# Side-chain changes at an antibody interface with PhnG

The binder, an antibody Fv, covered a largely helical surface of PhnG, a subunit of alpha-D-ribose 1-methylphosphonate 5-triphosphate synthase from Hyphomicrobiales. This surface combined a hydrophobic patch with charged and polar neighbours. Nothing here was measured; all structures and outcomes were computed.

Target sequence: MENEQAATAERSAWLGVMSRAHKGELEALANGIVSDVKFERLRAPHVGLVMVRGRAGGTGTVFNLGEMTIARASIRLSDGTVGHGYVQGRDKRKAEMVAIVDALLQQPDRREGILSMVIEPLRLKAEMRRLAVRQKAAATKVEFFTVARGEEFA

Starting design: VH: QVQLVQSGAEVKKPGASVKVSCKASGYNFDVSYINWVRQAPRQGLEWMGMILPFVGYTRYAQKFKDRVTMTRDTSTSTVYMELSSLRSEDTAVYYCARNVNSFFGAGFEYWGQGTLVTVSS VL: DIVMTQTPLSLSVTPGQPASISCRSSESLRESNGRYRLYWYLHKPGQPPQLLIYLASNLGSGVPDRFSGSGSGTDFTLKISRVEAEDVGVYYCMQNRRGRPTFGGGTKVEIK

Computed backbone of the complex, before any changes:
């Protein structure tokens, strides 16, 4: 039971990393392992809409926030392992690549290598992009405040 | 055409540091791992570590992890290997080498020309 | 780390004769897809190493077909069907099963 819950949480984490990764980056890092994989499609890659719902202030009142386009794919490896890919937008090929890598990550003899050499770099890049956005916002706020107080630019 | 061009030979005293460069061209620099491999006189090949320029992600061989630092400059497509606290047994030819596909793929198909580092009193 | 043991340490071969080099790993290199992360390199003095064989049995780009690789599990072999003068150098096996490559000790091939 605890191993199943930990494996589910870890799987959710790597799916999130790949979903947020830029397609070209994911392809470049994973190409050597994805290109030699035999698999069958359980679900043809497709694009659908999902309803995004919100909950006002914890009151329990649910409302429709809008619709989001997602691409989905499901595959099975020759050993029976099933992988799923879900990506925001319409990129079916990225969804399928995520599904293949997800399946490979569930194979114990491949997991550590893929986590360390594909997933972790993608996670770090996403973190660096997020921190860069925060630093620009903070620097802009600080610089603007400093200029406004300086009186020199007047 | 893929090329890896390394910096020139260096002579160092024990206790110093050396920084060897490897300038890459002909491929997508950011998303390919660059490995460092050395060979001391009358010794075999020895993997030192690797860097992914994309985020500066590194992995070092256990033997070197306390003395090696690998960095990159994406604006010049160059990676660096710095080895500190040099000893006479660090005298070697140092190579950079690129994986062709992913690190699971075709091994090290492209190599720099090598950089001789001599450590002597 | 996975230890790679090569035998023999050196070979002296009459030109045109076959040569065989063995490499043994301290643990299985087999992946779930049946492939082996095992590589062979030739290192000639004054040159960078040259990739000969990748994934145990595949020829590298531009490598003559007199070279072949085989093996499974922990035991791997590089064969040269007919040794030529340009084949002189030190041959290394390398594993990269978990993204931490290790090399064998090398096998020196010389011409008699």
């Amino acid at each position: 039971m605890e191993n199943e819950q930990a494996a589910t949480a870890e799987r959710s984490a790597w799916l999130g990393v790949m979903s947020r990764a830029h397609k070209g980056e994911l392809e470049a890092l994973a190409n050597g392992i994805v290109s030699d994989v035999k698999f069958e499609r359980l679900r043809a890659p497709h694009v659908g809409l999902v309803m995004v719902r919100g909950r006002a202030g914890g009151t329990g009142t649910v409302f429709n926030l809008g619709e989001m386009t997602i691409a989905r794919a499901s595959i099975r490896l020759s050993d029976g392992t099933v992988g799923h890919g879900y990506v925001q937008g319409r990129d079916k090929r990225k969804a399928e690549m995520v599904a293949i890598v997800d399946a490979l990550l569930q194979q114990p003899d491949r997991r550590e290598g893929i986590l360390s050499m594909v997933i972790e770099p993608l996670r770090l890049k996403a973190e660096m992009r997020r921190l860069a956005v925060r630093q620009k916002a903070a620097a802009t706020k600080v610089e603007f405040f400093t200029v406004a107080r300086g009186e020199e630019f007047a | 055409q893929v090329q890896l061009v390394q910096s020139g030979a260096e002579v160092k005293k024990p206790g110093a540091s050396v920084k060897v460069s490897c300038k890459a061209s002909g491929y997508n620099f950011d998303v390919s791992y660059i490995n460092w491999v050395r060979q001391a006189p009358r010794q075999g090949l020895e993997w030192m570590g690797m860097i992914l320029p994309f985020v500066g992600y590194t992995r070092y061989a256990q033997k070197f992890k306390d003395r090696v630092t690998m960095t990159r400059d994406t604006s010049t497509s160059t990676v660096y290997m710095e080895l500190s606290s040099l000893r006479s047994e660090d005298t070697a030819v140092y190579y950079c080498a690129r994986n062709v596909n992913s690190f699971f793929g075709a091994g090290f198909e492209y190599w720099g020309q090598g950089t001789l580092v001599t450590v002597s009193s | 780390d996975i230890v790679m043991t090569q035998t023999p340490l050196s070979l002296s071969v009459t030109p045109g004769q076959p040569a065989s080099i063995s490499c043994r790993s301290s643990e299985s290199l087999r992946e779930s897809n049946g492939r082996y992360r095992l590589y062979w390199y030739l290192h000639k003095p004054g040159q960078p190493p040259q990739l000969l064989i990748y994934l145990a049995s595949n020829l590298g780009s531009g490598v003559p077909d007199r070279f072949s690789g085989s093996g499974s599990g922990t035991d791997f072999t590089l064969k040269i069907s007919r040794v030529e003068a340009e084949d002189v150098g030190v041959y290394y096996c390398m594993q990269n099963r978990r993204g931490r490559p290790t090399f064998g000790g090398g096998t020196k091939v010389e011409i008699k």

Binder residues are marked HC (heavy chain) or LC (light chain), and are numbered sequentially along each chain rather than by an antibody scheme. Each round modified the parent, the best design up to that point.

## Round 1. LC p.Arg37Tyr

Put simply, LC p.Arg37Tyr was predicted to leave the binder holding the target about as tightly as before. In CDR-L1, LC Arg37 lay near the likewise positive target Arg110, which the neutral tyrosine only grazed. However, LC Arg35 now approached that same arginine, so one repulsion may have replaced another. The change was not kept.

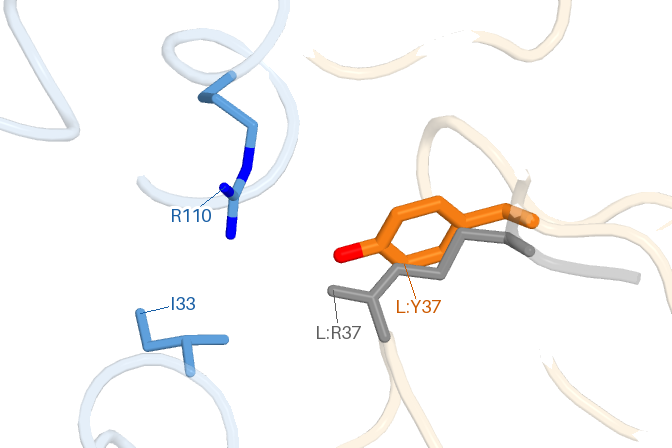
LC p.Arg37Tyr, with the old side chain in gray, the new one in orange, and target Ile33 and Arg110 in blue. Dashes in these pictures mark polar contacts in a single prediction; the description keeps to bonds found in a majority of the models.

## Round 2. HC p.Phe103Ala

For HC p.Phe103Ala, the computed verdict on binding was favorable. The CDR-H3 phenylalanine had rested against target Gly113 and Met117, whereas alanine kept only the methionine contact. A methyl group apparently sufficed, and the ring may have been awkward to accommodate so close to the helix. This variant became the parent.

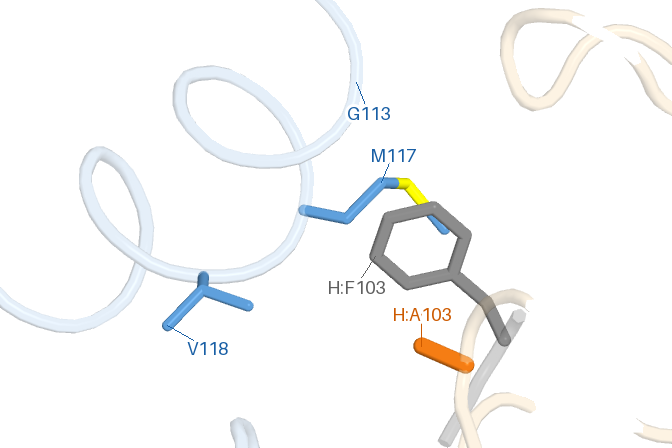
HC p.Phe103Ala beside target Gly113, Met117 and Val118.

## Round 3. HC p.Asn101Lys and LC p.Gly99Pro

Predicted binding under HC p.Asn101Lys and LC p.Gly99Pro was improved. LC Gly99, in CDR-L3, had made no lasting contact, but proline settled against target Gly113 and Met117, adding nonpolar surface and perhaps stiffening the loop. In CDR-H3, HC Asn101 had brushed target Asn31, and lysine only skimmed that residue and target Ala28. Proline offered the readier explanation, although neither change was tested alone. Both were carried forward.

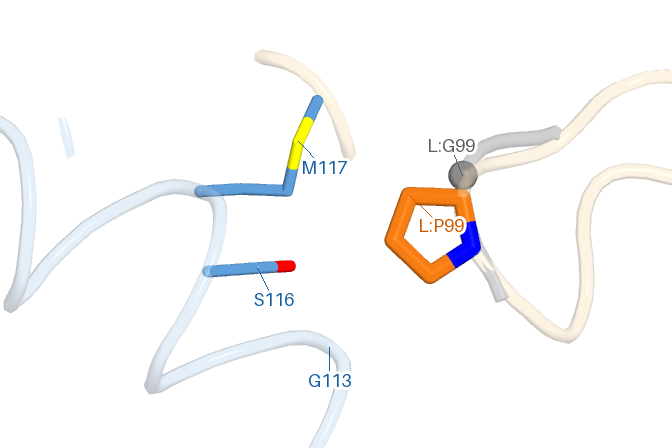
LC p.Gly99Pro with target Gly113, Ser116 and Met117.

## Round 4. HC p.Tyr33Thr and HC p.Val55Ala

When HC p.Tyr33Thr and HC p.Val55Ala were introduced, predicted binding declined sharply, and the variant could not be placed reliably on the target. In the parent, HC Tyr33 of CDR-H1 lay against target Met117 and hydrogen-bonded to its backbone, while HC Val55 of CDR-H2 met target Leu124, Lys125 and Met128. The shorter replacements probably fell short of these partners, but their effects could not be separated. The parent stood.

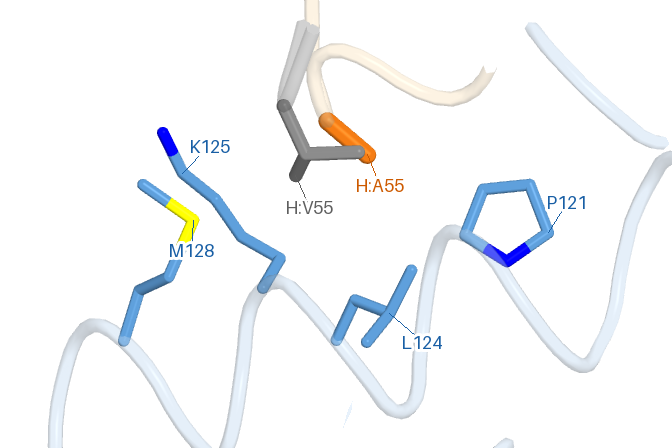
HC p.Val55Ala, laid onto the parent's pose, with target Pro121, Leu124, Lys125 and Met128.

## Round 5. HC p.Leu52Ile

In short, HC p.Leu52Ile made the modelled grip on the target far weaker. This CDR-H2 leucine had nestled against target Leu29 and Pro121; with isoleucine, no trustworthy arrangement of the complex emerged. The two side chains are equal in size and similarly hydrophobic, which suggested that branching nearer the backbone spoiled the fit. Leucine was retained.

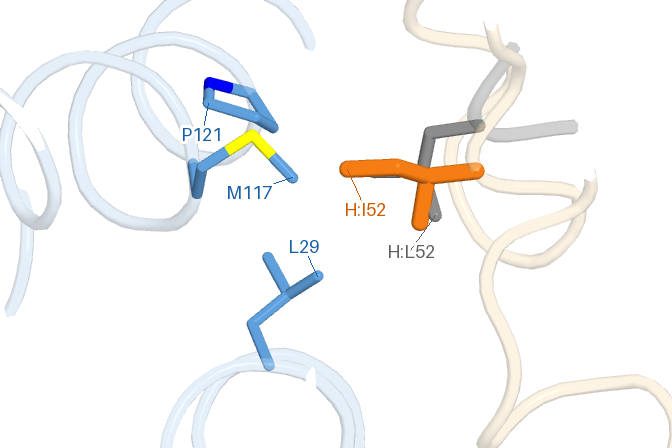
HC p.Leu52Ile near target Leu29, Met117 and Pro121.

## Round 6. HC p.Tyr57Gln and LC p.Arg98Gly

For HC p.Tyr57Gln with LC p.Arg98Gly, the binding prediction was strongly unfavorable, and the binder's placement became uncertain. HC Tyr57, in CDR-H2, had spanned target Ser116, Glu120, Pro121 and Leu124, hydrogen-bonding to the serine's backbone. LC Arg98, in CDR-L3, had formed a salt bridge with target Glu112. Losing the broad aromatic face, or exchanging a charged residue for flexible glycine, could have contributed. Neither change was kept.

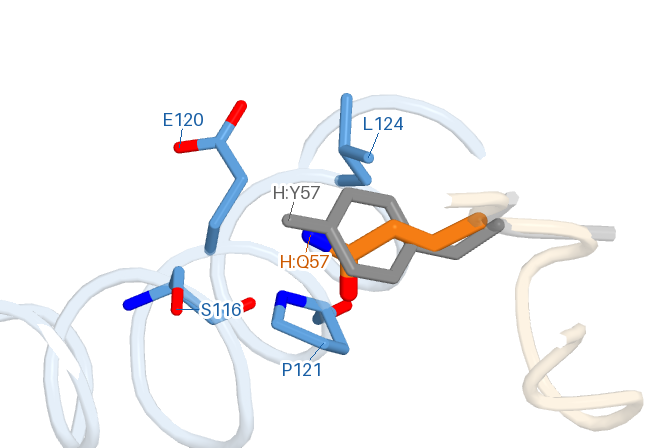
HC p.Tyr57Gln, laid onto the parent's pose, with target Ser116, Glu120, Pro121 and Leu124.

## Round 7. HC p.Arg59Ser and LC p.Arg35His

Computed binding under HC p.Arg59Ser and LC p.Arg35His was impaired. The CDR-H2 serine lost the hydrogen bond that arginine had made to target Ser116, and the CDR-L1 histidine replaced a salt bridge to target Asp36 with a glancing touch. HC Ala103 and LC Pro99 also lost their hold on target Met117. Shorter, largely uncharged side chains may thus have loosened the wider interface. The parent was unchanged.

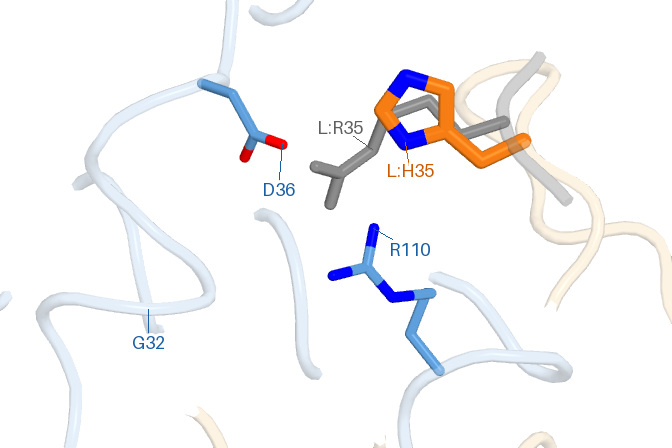
LC p.Arg35His with target Gly32, Asp36 and Arg110.

## Round 8. HC p.Val55Leu and HC p.Phe104Val

When HC p.Val55Leu and HC p.Phe104Val entered the parent, expected binding declined. The leucine kept the same partners as HC Val55. In CDR-H3, HC Phe104 had covered target Ile33, Gly113, Ile114, Met117 and Val118, but valine no longer reached target Ile114 or Val118. Poorer filling of this hydrophobic patch was a plausible cause, though the pairing left it unproven. Both changes were discarded.

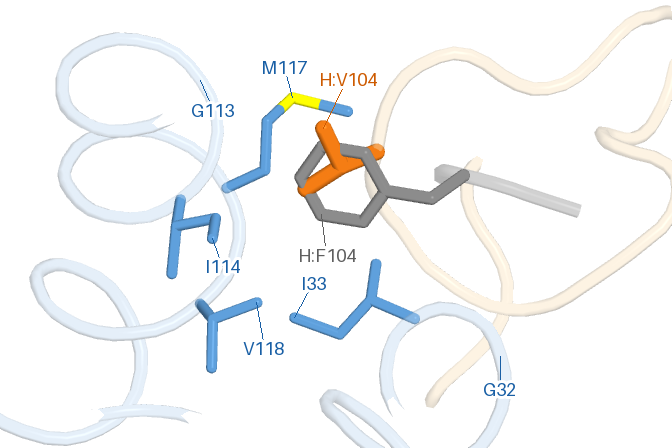
HC p.Phe104Val with target Ile33, Gly113, Ile114, Met117 and Val118.

## Round 9. HC p.Tyr33Leu and HC p.Phe104Ile

Put simply, HC p.Tyr33Leu and HC p.Phe104Ile were predicted to make the binder stick far less tightly. Leucine still touched target Met117 but had no hydroxyl for the backbone hydrogen bond. Of the phenylalanine's partners, isoleucine retained only target Ile33, and nearby HC Tyr57 lost its hydrogen bond to target Ser116. Hydrophobicity alone seemed unable to replace this pair of aromatic residues, and the parent remained.

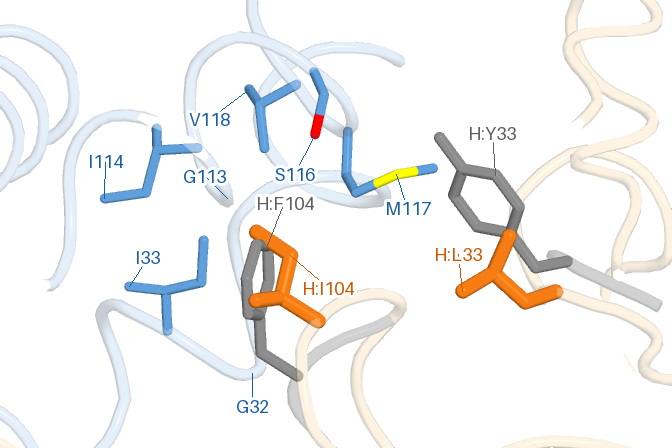
HC p.Phe104Ile and HC p.Tyr33Leu with target Ile33, Ile114, Ser116, Met117 and Val118.

## Round 10. HC p.Leu52Ile and HC p.Phe104Tyr

For HC p.Leu52Ile with HC p.Phe104Tyr, the modelled verdict on binding was strongly unfavorable, with no dependable structure for the complex. Tyrosine would have brought a hydroxyl to the nonpolar patch around target Ile114 and Val118. However, HC p.Leu52Ile had already been very damaging alone, so the round revealed little about the tyrosine. Neither change was adopted.

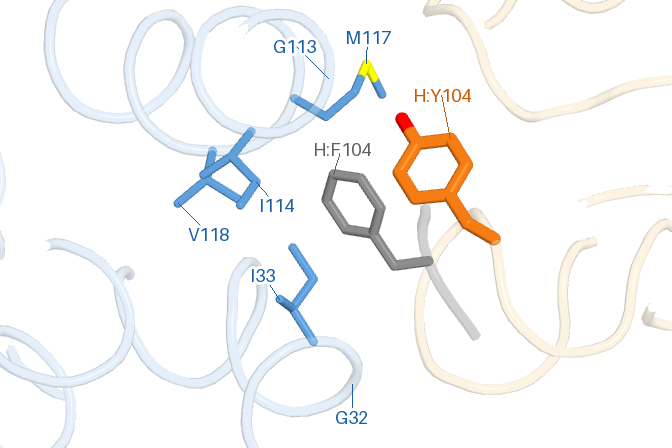
HC p.Phe104Tyr with target Ile33, Gly113, Ile114, Met117 and Val118.

## Round 11. HC p.Val31Thr and LC p.Arg98Lys

Predicted binding under HC p.Val31Thr and LC p.Arg98Lys was improved. The CDR-H1 threonine, similar in shape to valine but more polar, still leaned on target Ala28. The lysine only grazed target Glu112, giving up the salt bridge, while HC Arg59 gained contact with target Met117. These contacts did not clearly explain the gain, although the salt bridge was evidently dispensable. Both changes passed into the parent.

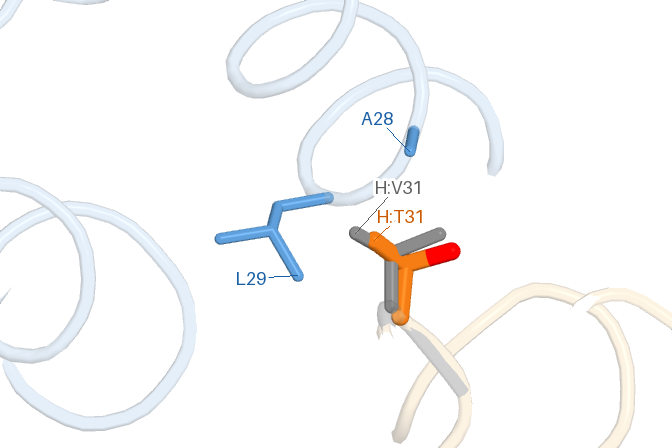
HC p.Val31Thr beside target Ala28 and Leu29.

## Round 12. HC p.Ser102Gly and HC p.Gly105Tyr

When HC p.Ser102Gly and HC p.Gly105Tyr were introduced into CDR-H3, computed binding held roughly steady. Removing the serine side chain cost only a faint contact with target Leu29. The tyrosine, at a previously unengaged position, lay against target Gly32 and Ile33 and hydrogen-bonded to the former's backbone. Meanwhile, HC Phe104 lost target Gly113 and Ile114, possibly cancelling the benefit. The parent was retained.

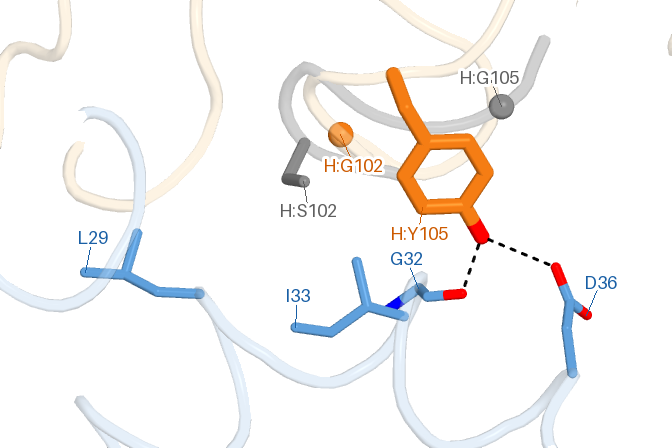
HC p.Gly105Tyr and HC p.Ser102Gly with target Leu29, Gly32, Ile33 and Asp36.

## Round 13. HC p.Lys101Ser and LC p.Ser32Arg

In short, HC p.Lys101Ser and LC p.Ser32Arg loosened the predicted hold on the target. LC Ser32, in CDR-L1, had hydrogen-bonded to target Asp109 through both backbone and side chain; arginine instead formed salt bridges with target Asp79 and Asp109. HC Ser101 lost the lysine's slight contact with target Gly32. The new ion pairs may not have repaid the lost hydrogen bonds, or the lysine may have mattered more than its contacts implied. Neither change was kept.

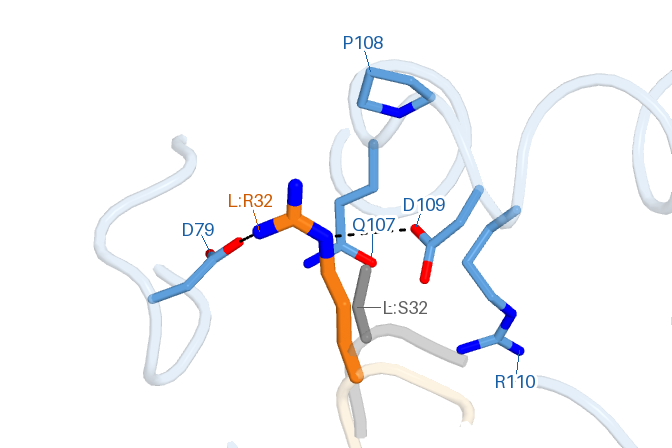
LC p.Ser32Arg with target Asp79, Gln107, Asp109 and Arg110.

## Round 14. HC p.Val55Trp and LC p.Pro99Phe

For HC p.Val55Trp with LC p.Pro99Phe, the predicted effect on binding was strongly unfavorable. Both kept their predecessors' partners: target Leu124, Lys125 and Met128 for tryptophan, and target Gly113 and Met117 for phenylalanine. Yet HC Phe54 parted from target Pro121 and Leu122, and HC Arg59 from target Met117. Bulk at either position may have propped the interface apart. The pair was rejected.

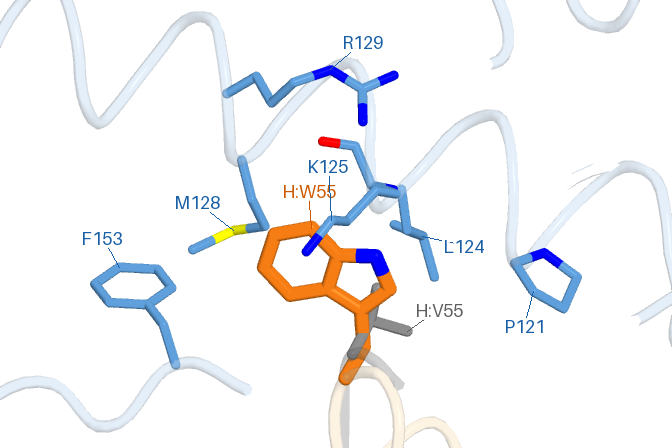
HC p.Val55Trp with target Pro121, Leu124, Lys125 and Met128.

## The resulting design and the target's preferences

The best design came from round 11 and was predicted to bind far better than the start, with a confidently modelled interface. It carried HC p.Val31Thr, HC p.Asn101Lys, HC p.Phe103Ala, LC p.Arg98Lys and LC p.Gly99Pro.

Final design: VH: QVQLVQSGAEVKKPGASVKVSCKASGYNFDTSYINWVRQAPRQGLEWMGMILPFVGYTRYAQKFKDRVTMTRDTSTSTVYMELSSLRSEDTAVYYCARNVKSAFGAGFEYWGQGTLVTVSS VL: DIVMTQTPLSLSVTPGQPASISCRSSESLRESNGRYRLYWYLHKPGQPPQLLIYLASNLGSGVPDRFSGSGSGTDFTLKISRVEAEDVGVYYCMQNRKPRPTFGGGTKVEIK

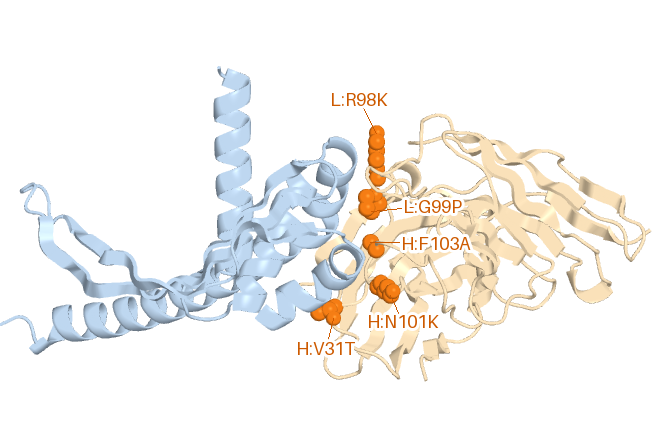
The final complex, with the target in pale blue, the binder in pale orange, and side chains that differ from the start as orange spheres.

The predictions favored a closely fitted nonpolar cover over target Leu29, Ile33, Met117 and Pro121. Single changes supported leucine at HC 52 and a small alanine at HC 103. Paired changes, less conclusively, supported phenylalanine at HC 104, tyrosines at HC 33 and HC 57 to reach the target backbone, and compact valine and proline at HC 55 and LC 99. HC Phe54 made broad contact but was never varied.

Around this core, the predictions favored keeping LC Ser32 hydrogen-bonded to target Asp109, LC Arg35 paired with target Asp36, and arginine at HC 59, and they preferred HC Thr31 and LC Lys98 together. They argued against isoleucine at HC 52, replacing the aromatic residues at HC 33, 57 and 104 with smaller ones, and placing large rings at both HC 55 and LC 99. Variants that gained hydrogen bonds or salt bridges while losing established contacts showed no predicted advantage.